Q: The target is a dynein light chain from Tylenchoidea nematodes, with this sequence: MPNIDTRDDRKINEAEIFYFSTKMEADLGQICNLACKALQLNKTEWEIAKYLKMTLEEKIPPKWDVIVGKAFGAFITVDARNFMHFKIGRTYFVLHKL

The starting binder is an antibody Fv: VH: EVQLVESGGGLIQPGGSLRLSCSASEFTISDYFMTWVRQAPGKGLEWVSIINVGGNPSYADSVKGRFSISRDDSRNTLYLQMNSLRAEDTAVYYCARALLGDDDNSVTLPIDIWGQGTMVTVSS VL: QSALTQPPSASGSPGQSVTISCTGTRSDTGKNSYVSWYQQHPGKAPKLIISEDSKRPSGVPARFSGSKSGNRASLTVSGLQTEDEADYYCSSYDFLEMLVVFGTGTKVTVL

Computed backbone of the complex, before any changes:
């Protein structure tokens, strides 16, 4: 479980970022834009997650895990170097690049 | 055959409320962005509100806090609840359908289907 | 609230070309660079004639064309016909803020 980086004050577009891996810094803008688009084009949290996963795998390969919801807990084993946690409005995202 | 029909317009006193309805034919409104656009007599088009596929709304500053957009997917109907009406809200209100244009990092929102409009007059 | 600026009027004789500009796109993100164009005859609802700067929907005559250079979009009506006399509006969408903006409108007169 990576420590939450309390110094993460970055807001990119409408996304409030709680944590991002330094390896992902160049992609933050693109990831946040794709998440914003996913929210606008899809009806359910499952559809949002599927859309974002497929689009990220196309544009920032190779593979991603995506969790989306308004309220959830997650306790997962991930490579902290490829992890991002943020929200847009009331919707929370946990992303892990495999 | 693809059609939007607005209803619920009329004459109302300032401070009053109206609810506009928009019935869609030959397509499912929940698959599109739906929007309200108004036009005061002799004036240009003014965007009022939009609701995206996810059901999240947005409003022009001039109506924020007074108007509420919603949709009823089971009735295939879009609504605009208008409260605390003012004389400057007098306009023809159009219901319209829009779809997000296909671009990775930039988007357009073409509004491809428009209703005939319904007149709202706010007058003492 | 922001608006896209258009000339208030434009005119041409039948067979000529008229070009309408649409400027003042907000440069807050650069994401409002694409515009759509609408035609409105008196007493009628607007009709989409150009999307994504330059695409014509089915049924829109080829004499309507759109283009963009920098932060300025243009609509050109070539081979002007009497029925082209109408009001024309540009519009853009800021998807990050979920805001729609219409231009100020241009009345086209056929002389």
């Amino acid at each position: 479980m990576p420590n939450i980086d309390t110094r993460d004050d970055r807001k990119i577009n409408e996304a409030e970022i709680f944590y991002f891996s330094t390896k992902m810094e160049a992609d933050l803008g693109q990831i946040c834009n794709l998440a914003c688009k996913a929210l606008q084009l899809n009806k359910t949290e499952w559809e949002i997650a599927k859309y974002l996963k497929m689009t990220l795998e196309e544009k920032i390969p190779p593979k991603w895990d995506v969790i989306v919801g308004k309220a959830f807990g997650a306790f997962i084993t991930v490579d902290a170097r490829n992890f991002m946690h943020f929200k847009i409005g009331r919707t929370y995202f946990v992303l892990h690049k495999l | 055959e693809v059609q939007l029909v607005e209803s619920g317009g009329g004459l109302i006193q300032p401070g009053g409320s109206l609810r506009l309805s928009c019935s869609a034919s030959e397509f499912t409104i929940s698959d599109y962005f739906m929007t309200w656009v108004r036009q005061a007599p002799g004036k240009g088009l003014e965007w009022v509100s939009i609701i995206n596929v996810g059901g999240n709304p947005s409003y022009a500053d001039s109506v924020k806090g007074r108007f509420s957009i919603s949709r009823d997917d089971s009735r295939n109907t879009l609504y605009l609840q208008m409260n605390s009406l003012r004389a400057e809200d007098t306009a023809v209100y159009y219901c319209a359908r829009a779809l997000l244009g296909d671009d990775d990092n930039s988007v357009t929102l073409p509004i491809d289907i428009w209703g005939q409009g319904t007149m709202v007059t706010v007058s003492s | 609230q922001s608006a896209l600026t258009q000339p208030p009027s434009a005119s041409g004789s039948p067979g000529q070309s008229v070009t309408i500009s649409c400027t003042g796109t907000r440069s807050d993100t650069g994401k409002n660079s694409y515009v759509s164009w609408y035609q409105q005859h008196p007493g009628k609802a607007p009709k989409l004639i150009i999307s994504e700067d330059s695409k014509r929907p089915s049924g829109v005559p080829a004499r309507f064309s759109g283009s963009k250079s920098g932060n300025r979009a243009s609509l050109t009506v070539s081979g002007l016909q009497t029925e082209d006399e109408a009001d024309y509006y540009c519009s853009s969408y800021d998807f990050l803020e979920m805001l729609v903006v219409f231009g100020t409108g241009t009345k086209v007169t056929v002389l």

Where on the target does it sit?

A: On a helical surface bearing N33, C36, K37, Q40, L41 and K59, with loop residues E14, N42 and K43 alongside. Every structure and binding outcome here is computed rather than measured. Numbering runs sequentially along each chain, and "heavy" and "light" always mean the antibody's chains.

Q: Were the binder to carry heavy D31->Y, how would it fare against the starting design?

A: Far worse, by prediction. Heavy D31 in CDR-H1 forms a salt bridge with target K43, which neutral tyrosine cannot do. The variant has no reliable pose, so blaming the lost charge pair is an inference. The starting design remains the current lead.

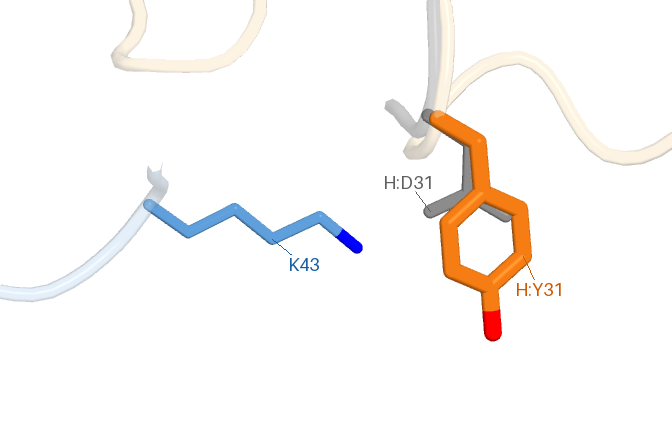
Heavy D31->Y near target K43, overlaid on the earlier pose, with the old side chain gray, the new one orange and target residues blue. Here and below, any dashes link polar atoms that lie close in one sampled model; the text counts only contacts that most of the models share.

Q: If the current lead acquires heavy D103->V/heavy V107->I/light E97->Q, which way does binding move?

A: Upward, most likely, and this becomes the current lead. In CDR-H3, heavy 103 keeps its backbone hydrogen bond to target K37, while the longer I107 reaches beyond K37 to target Q40 and L41. In CDR-L3, light Q97 removes a negative charge beside target E14. Heavy D102 also gains packing against target L41 and Y51, and light F95 against target K37. Fuller packing and less repulsion may both help, but no edit can be credited alone.

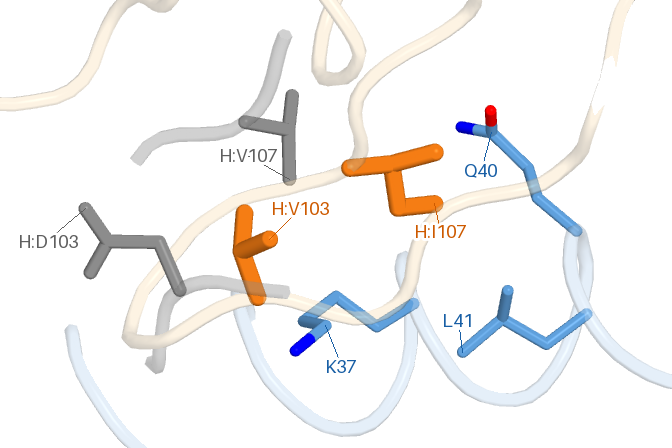
Heavy V107->I and D103->V with target K37, Q40 and L41.

Q: Is heavy T108->S worth pursuing for binding?

A: Yes, it is predicted to bind better, and it joins the current lead. Neither side chain at this CDR-H3 position keeps hold of the target, so contacts don't explain the gain. Dropping a methyl group might let the loop settle differently.

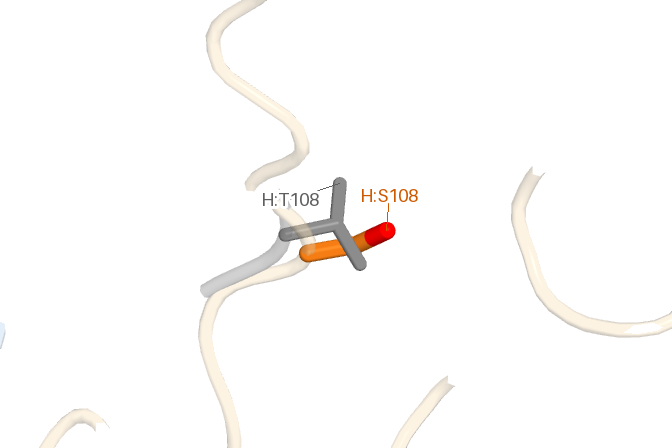
Heavy T108->S, with no target residue near enough to draw.

Q: How would heavy F33->M/heavy N52->L/light F95->L compare with the current lead?

A: Likely worse. Heavy 33 still touches target Q40 but loses L41, and heavy 52 in CDR-H2 stays against Q40. Light 95 loses target N33 while keeping C36, K37 and its backbone bond to Q40. The aliphatic replacements cover less than the rings do, though the cause can't be assigned to one edit.

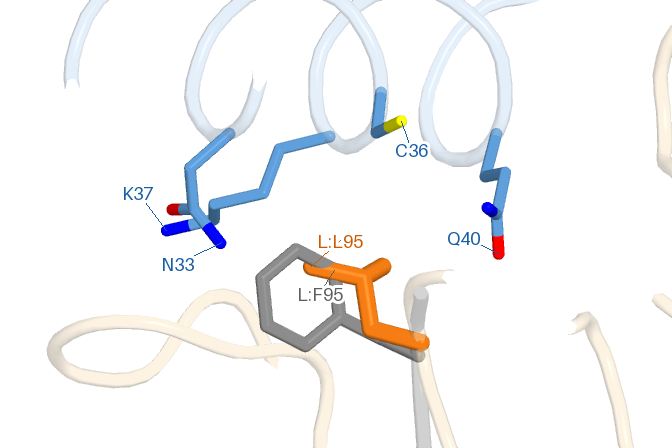
Light F95->L with target N33, C36, K37 and Q40.

Q: Suppose the current lead takes heavy L100->D. Where does binding go?

A: Probably nowhere, so the lead is unchanged. Aspartate lies against target L41 just as leucine does. That a charged group can stand in suggests this CDR-H3 position gains little from being hydrophobic.

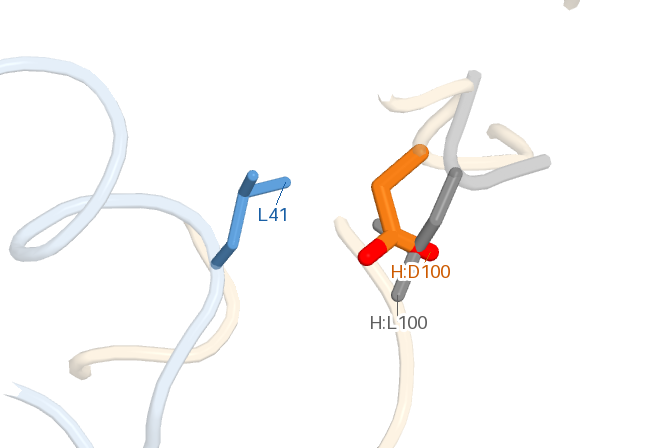
Heavy L100->D beside target L41.

Q: Does heavy V103->Q/heavy D104->E/heavy I107->F merit pursuing?

A: No, predicted binding is far worse. Heavy 103 retains its backbone bond, but E104 loses the salt bridge to target K59, and F107 gives up the packing on target K37, Q40 and L41. Heavy D102 also loses its salt bridge to target K37, its contact with L41 and its hydrogen bond to Y51. Together, the larger side chains seem to unseat CDR-H3.

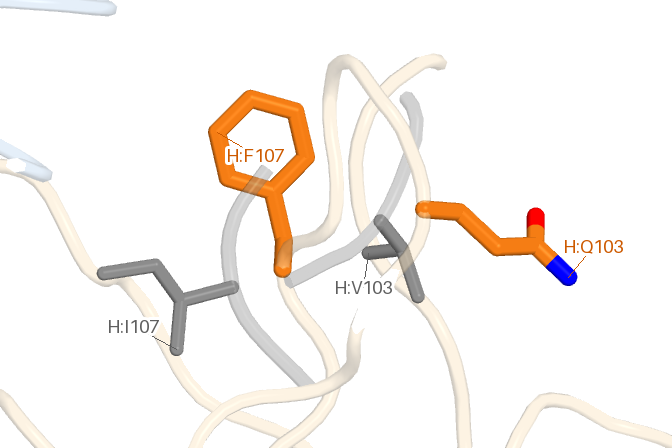
Heavy I107->F and V103->Q, with the old binder overlaid on the new pose and no target residue near enough to draw.

Q: With light G30->R, how would the binder fare?

A: Likely on par with the current lead, which stays. Neither glycine nor arginine at this CDR-L1 position makes a lasting contact, so the added charge apparently finds no partner.

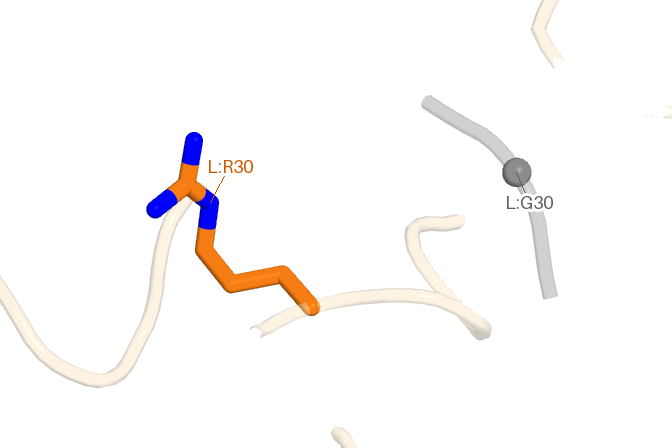
Light G30->R, with the old binder overlaid on the new pose and no target residue near enough to draw.

Q: Which direction would heavy L100->G/heavy D102->S/light L96->N take binding?

A: Downward, most likely. Heavy G100 only grazes target L41. Heavy S102 hydrogen-bonds to target K37 and Y51 but lacks aspartate's salt bridge and packing, and light N96 leaves target C36. The backbone bond to target K37 shifts from heavy V103 to D104, which loses its salt bridge to target K59. Weaker pairing with the lysines is a plausible cause, though not an isolated one.

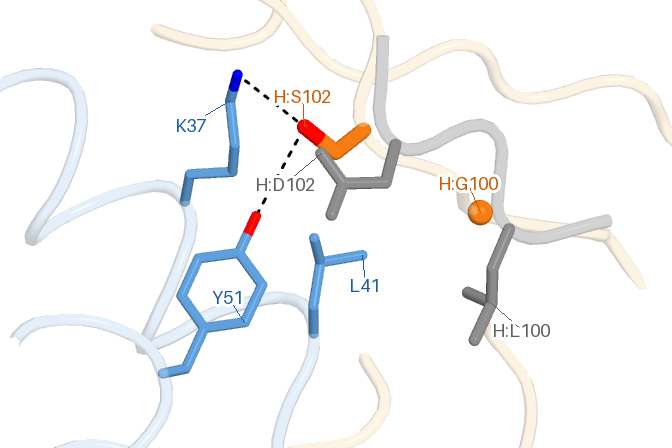
Heavy D102->S and L100->G with target K37, L41 and Y51.

Q: Is the heavy G54->P variant worth taking further?

A: No, it is expected to bind worse. Glycine in CDR-H2 skims target L39, Q40 and N42, whereas proline rests on Q40. Its rigid ring may strain the neighboring heavy V53, whose backbone bonds to that of target Q40, but the contacts alone don't explain the loss.

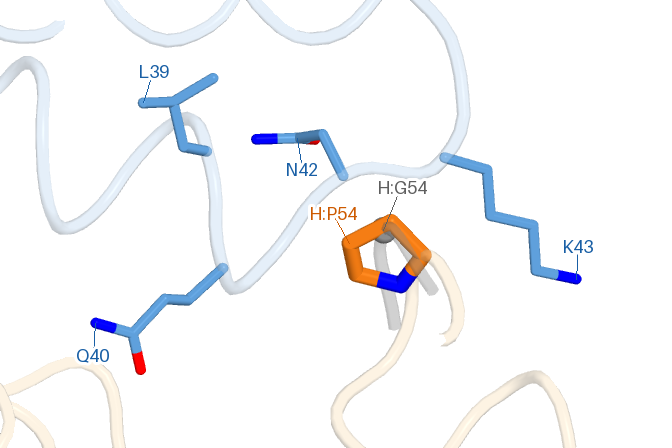
Heavy G54->P with target L39, Q40, N42 and K43.

Q: Were the binder to carry heavy F33->G/heavy N52->D/light F95->I, how would it compare?

A: Likely level with the current lead, which stays. Heavy G33 loses the target, while D52 remains against target Q40. Light I95 keeps target K37 and the backbone bond to Q40, but loses N33 and C36. Heavy S30 drops its hydrogen bond to target K43, and the backbone of heavy N105 gains one to target N33. Something may offset the losses, but the contacts don't establish what.

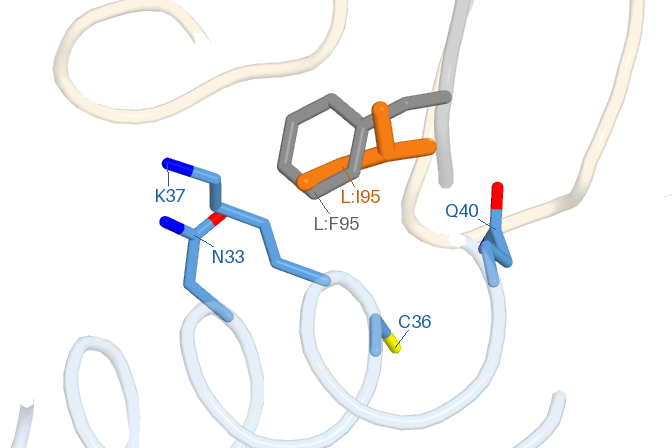
Light F95->I with target N33, C36, K37 and Q40.

Q: If the current lead acquires light F95->A, how does binding shift?

A: Downward, the prediction says. The backbone bond to target Q40 survives, but alanine cannot cover target N33, C36 and K37. Neighboring light L96 also trades target C36 for N33. With everything else unedited, the ring's packing appears useful.

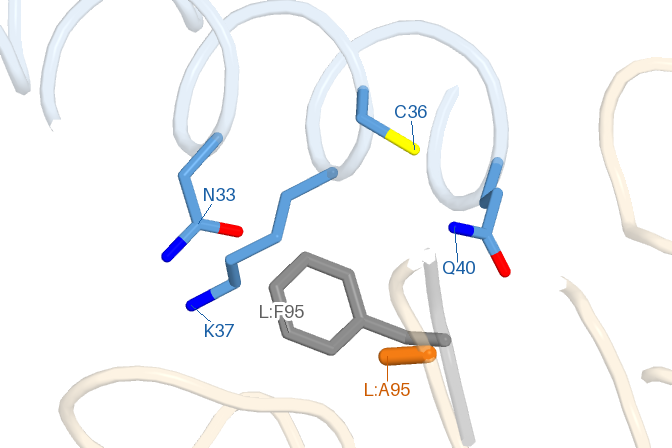
Light F95->A with target N33, C36, K37 and Q40.

Q: Is heavy D31->T/heavy V103->A/light Y93->I worth pursuing?

A: No, it is predicted to bind far worse, and its placement is uncertain. The edits remove the charge that pairs with target K43, trim a residue whose backbone bonds to target K37, and delete the tyrosine that hydrogen-bonds to target Q40. This fits the earlier result at heavy 31, but any of them could contribute.

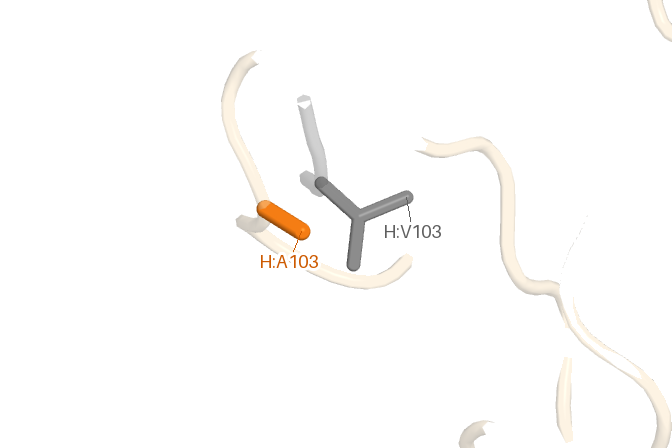
Heavy V103->A, overlaid on the earlier pose, with no target residue near enough to draw.

Q: How would heavy F33->Y fare relative to the current lead?

A: Likely worse. Tyrosine still lies against target Q40 and adds hydrogen bonds to it, including to its backbone, but loses target L41. The new bonds may not repay the cost of taking a hydroxyl out of water. Lost packing alone is a doubtful explanation, since the variant with glycine here holds level.

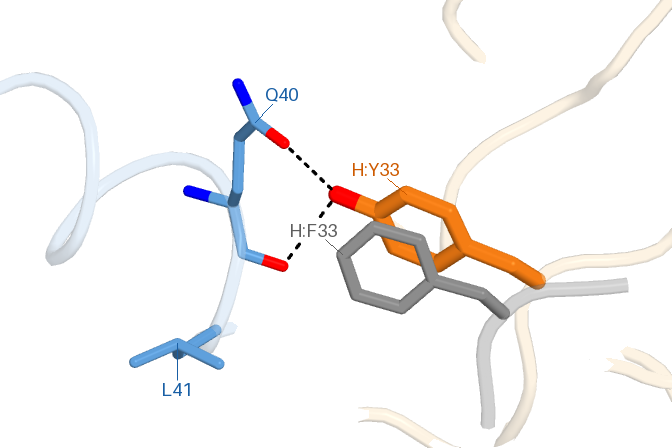
Heavy F33->Y with target Q40 and L41.

Q: Suppose the current lead takes heavy V103->D. Which way does binding go?

A: Steeply downward, by prediction. The starting residue returns and keeps the backbone bond to target K37, and heavy D104 gains one too. However, heavy S106 loses its own, heavy D102 stops packing against target Y51, and light F95 leaves target C36. An acid between heavy D102 and D104 may distort the loop through repulsion, which suggests valine contributes to the earlier combined gain.

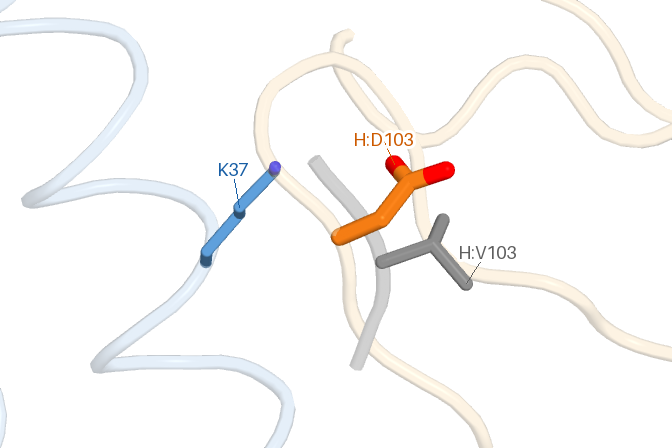
Heavy V103->D beside target K37.

Q: Does heavy S30->Q deserve pursuing for binding?

A: No, modelled binding is worse. Serine in CDR-H1 hydrogen-bonds to target K43, while the longer glutamine only brushes it, perhaps overshooting. Light L96 gains contact with target N33, apparently without making up the difference.

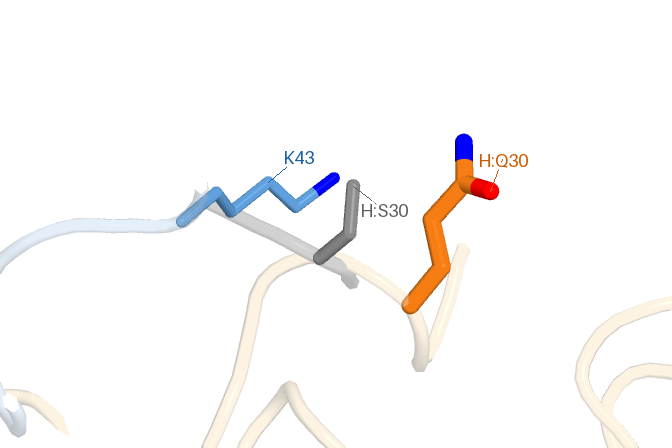
Heavy S30->Q beside target K43.

Q: Were the binder to carry heavy D102->E/heavy I107->T/light M98->L, how would it do?

A: Likely far worse than the current lead, with no dependable pose. Glutamate lengthens the acid fitted among target K37, L41 and Y51. Threonine makes heavy 107 smaller and more polar, and leucine reshapes light 98 against target Q40. Keeping the charge at heavy 102 is not enough in this combination, but the culprit is unresolved.

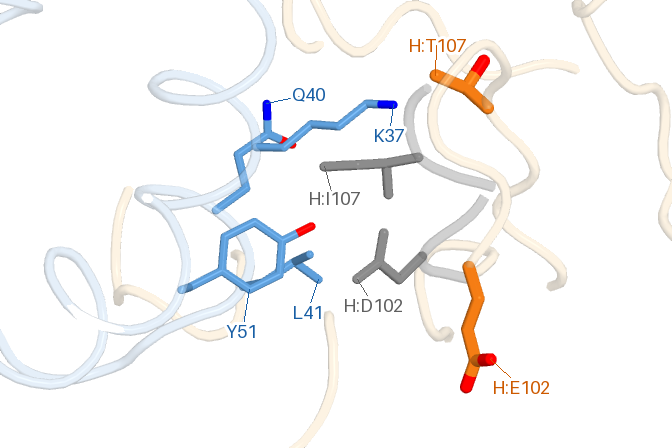
Heavy D102->E and I107->T with target K37, Q40, L41 and Y51.

Q: Where would heavy D102->L move binding?

A: Far downward, most likely, and the pose cannot be trusted. Leucine resembles aspartate in shape but can form neither the salt bridge to target K37 nor the hydrogen bond to target Y51. This single edit suggests those polar contacts anchor CDR-H3.

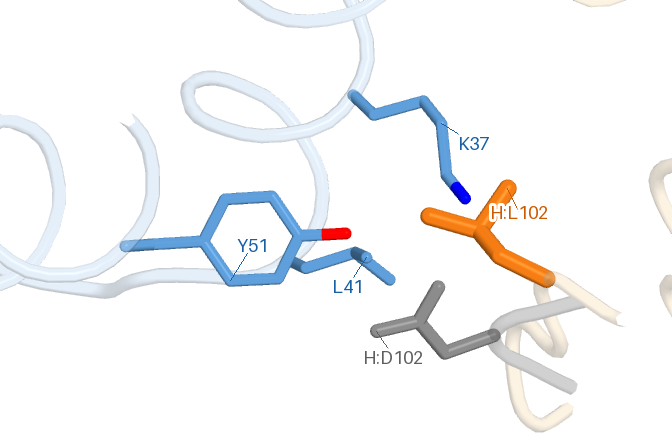
Heavy D102->L, overlaid on the earlier pose, with target K37, L41 and Y51.

Q: Is heavy L100->S worth pursuing for binding?

A: Yes, it is predicted to bind better and becomes the current lead. Serine only grazes target L41, where leucine packs against it, so contacts don't explain the gain. A small neutral residue may give the loop room. Aspartate here changes little, and the glycine result is confounded by its companion edits.

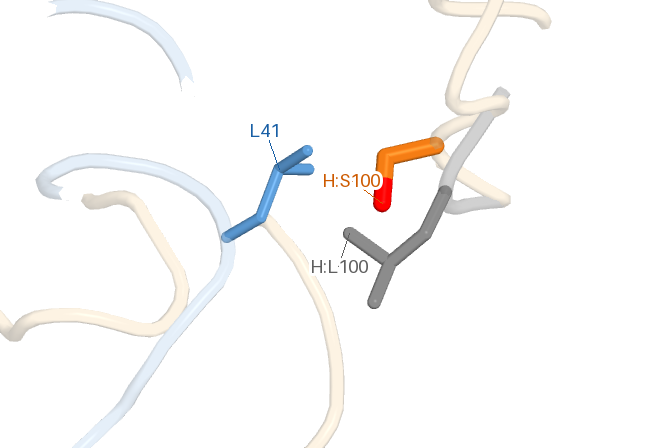
Heavy L100->S beside target L41.

Q: Which design comes out best overall?

A: The one carrying heavy L100->S/heavy D103->V/heavy V107->I/heavy T108->S/light E97->Q. It is predicted to bind far better than the start, with a confidently modelled interface in which light Q97 hydrogen-bonds to target E14.

Its sequence is: VH: EVQLVESGGGLIQPGGSLRLSCSASEFTISDYFMTWVRQAPGKGLEWVSIINVGGNPSYADSVKGRFSISRDDSRNTLYLQMNSLRAEDTAVYYCARALSGDVDNSISLPIDIWGQGTMVTVSS VL: QSALTQPPSASGSPGQSVTISCTGTRSDTGKNSYVSWYQQHPGKAPKLIISEDSKRPSGVPARFSGSKSGNRASLTVSGLQTEDEADYYCSSYDFLQMLVVFGTGTKVTVL

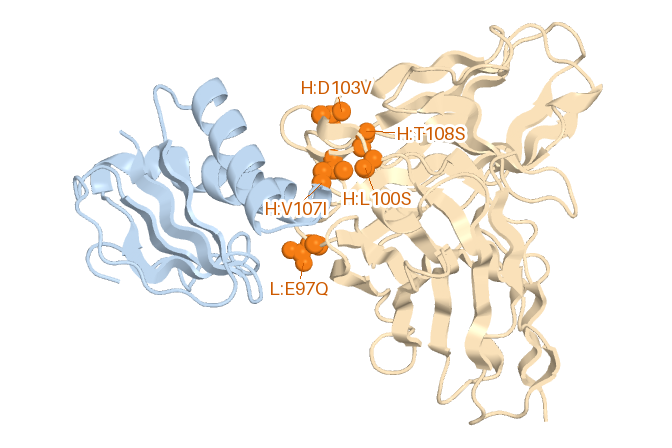
The final complex, with the target pale blue, the binder pale orange and side chains that differ from the start as orange spheres.

Q: What does this target want from a binder?

A: The predictions favor short acids facing its lysines: heavy D31 at target K43, heavy D102 at target K37 and Y51, and heavy D104 at target K59. The first two have support from single edits.

Around target Q40 and L41, the favored design supplies hydrophobic packing from heavy F33, V53 and I107 and light M98, plus a hydrogen bond from light Y93. Light F95 covers target N33, C36 and K37, though both phenylalanines can be replaced in one combination without predicted loss. Neutral light Q97 suits the acidic target E14.

The predictions also favor serine at heavy 30, 100 and 108, glycine at heavy 54 and valine at heavy 103. They argue against removing the anchoring acids, putting another between heavy D102 and D104, enlarging several CDR-H3 residues at once, or introducing proline at heavy 54, tyrosine at heavy 33 or alanine at light 95.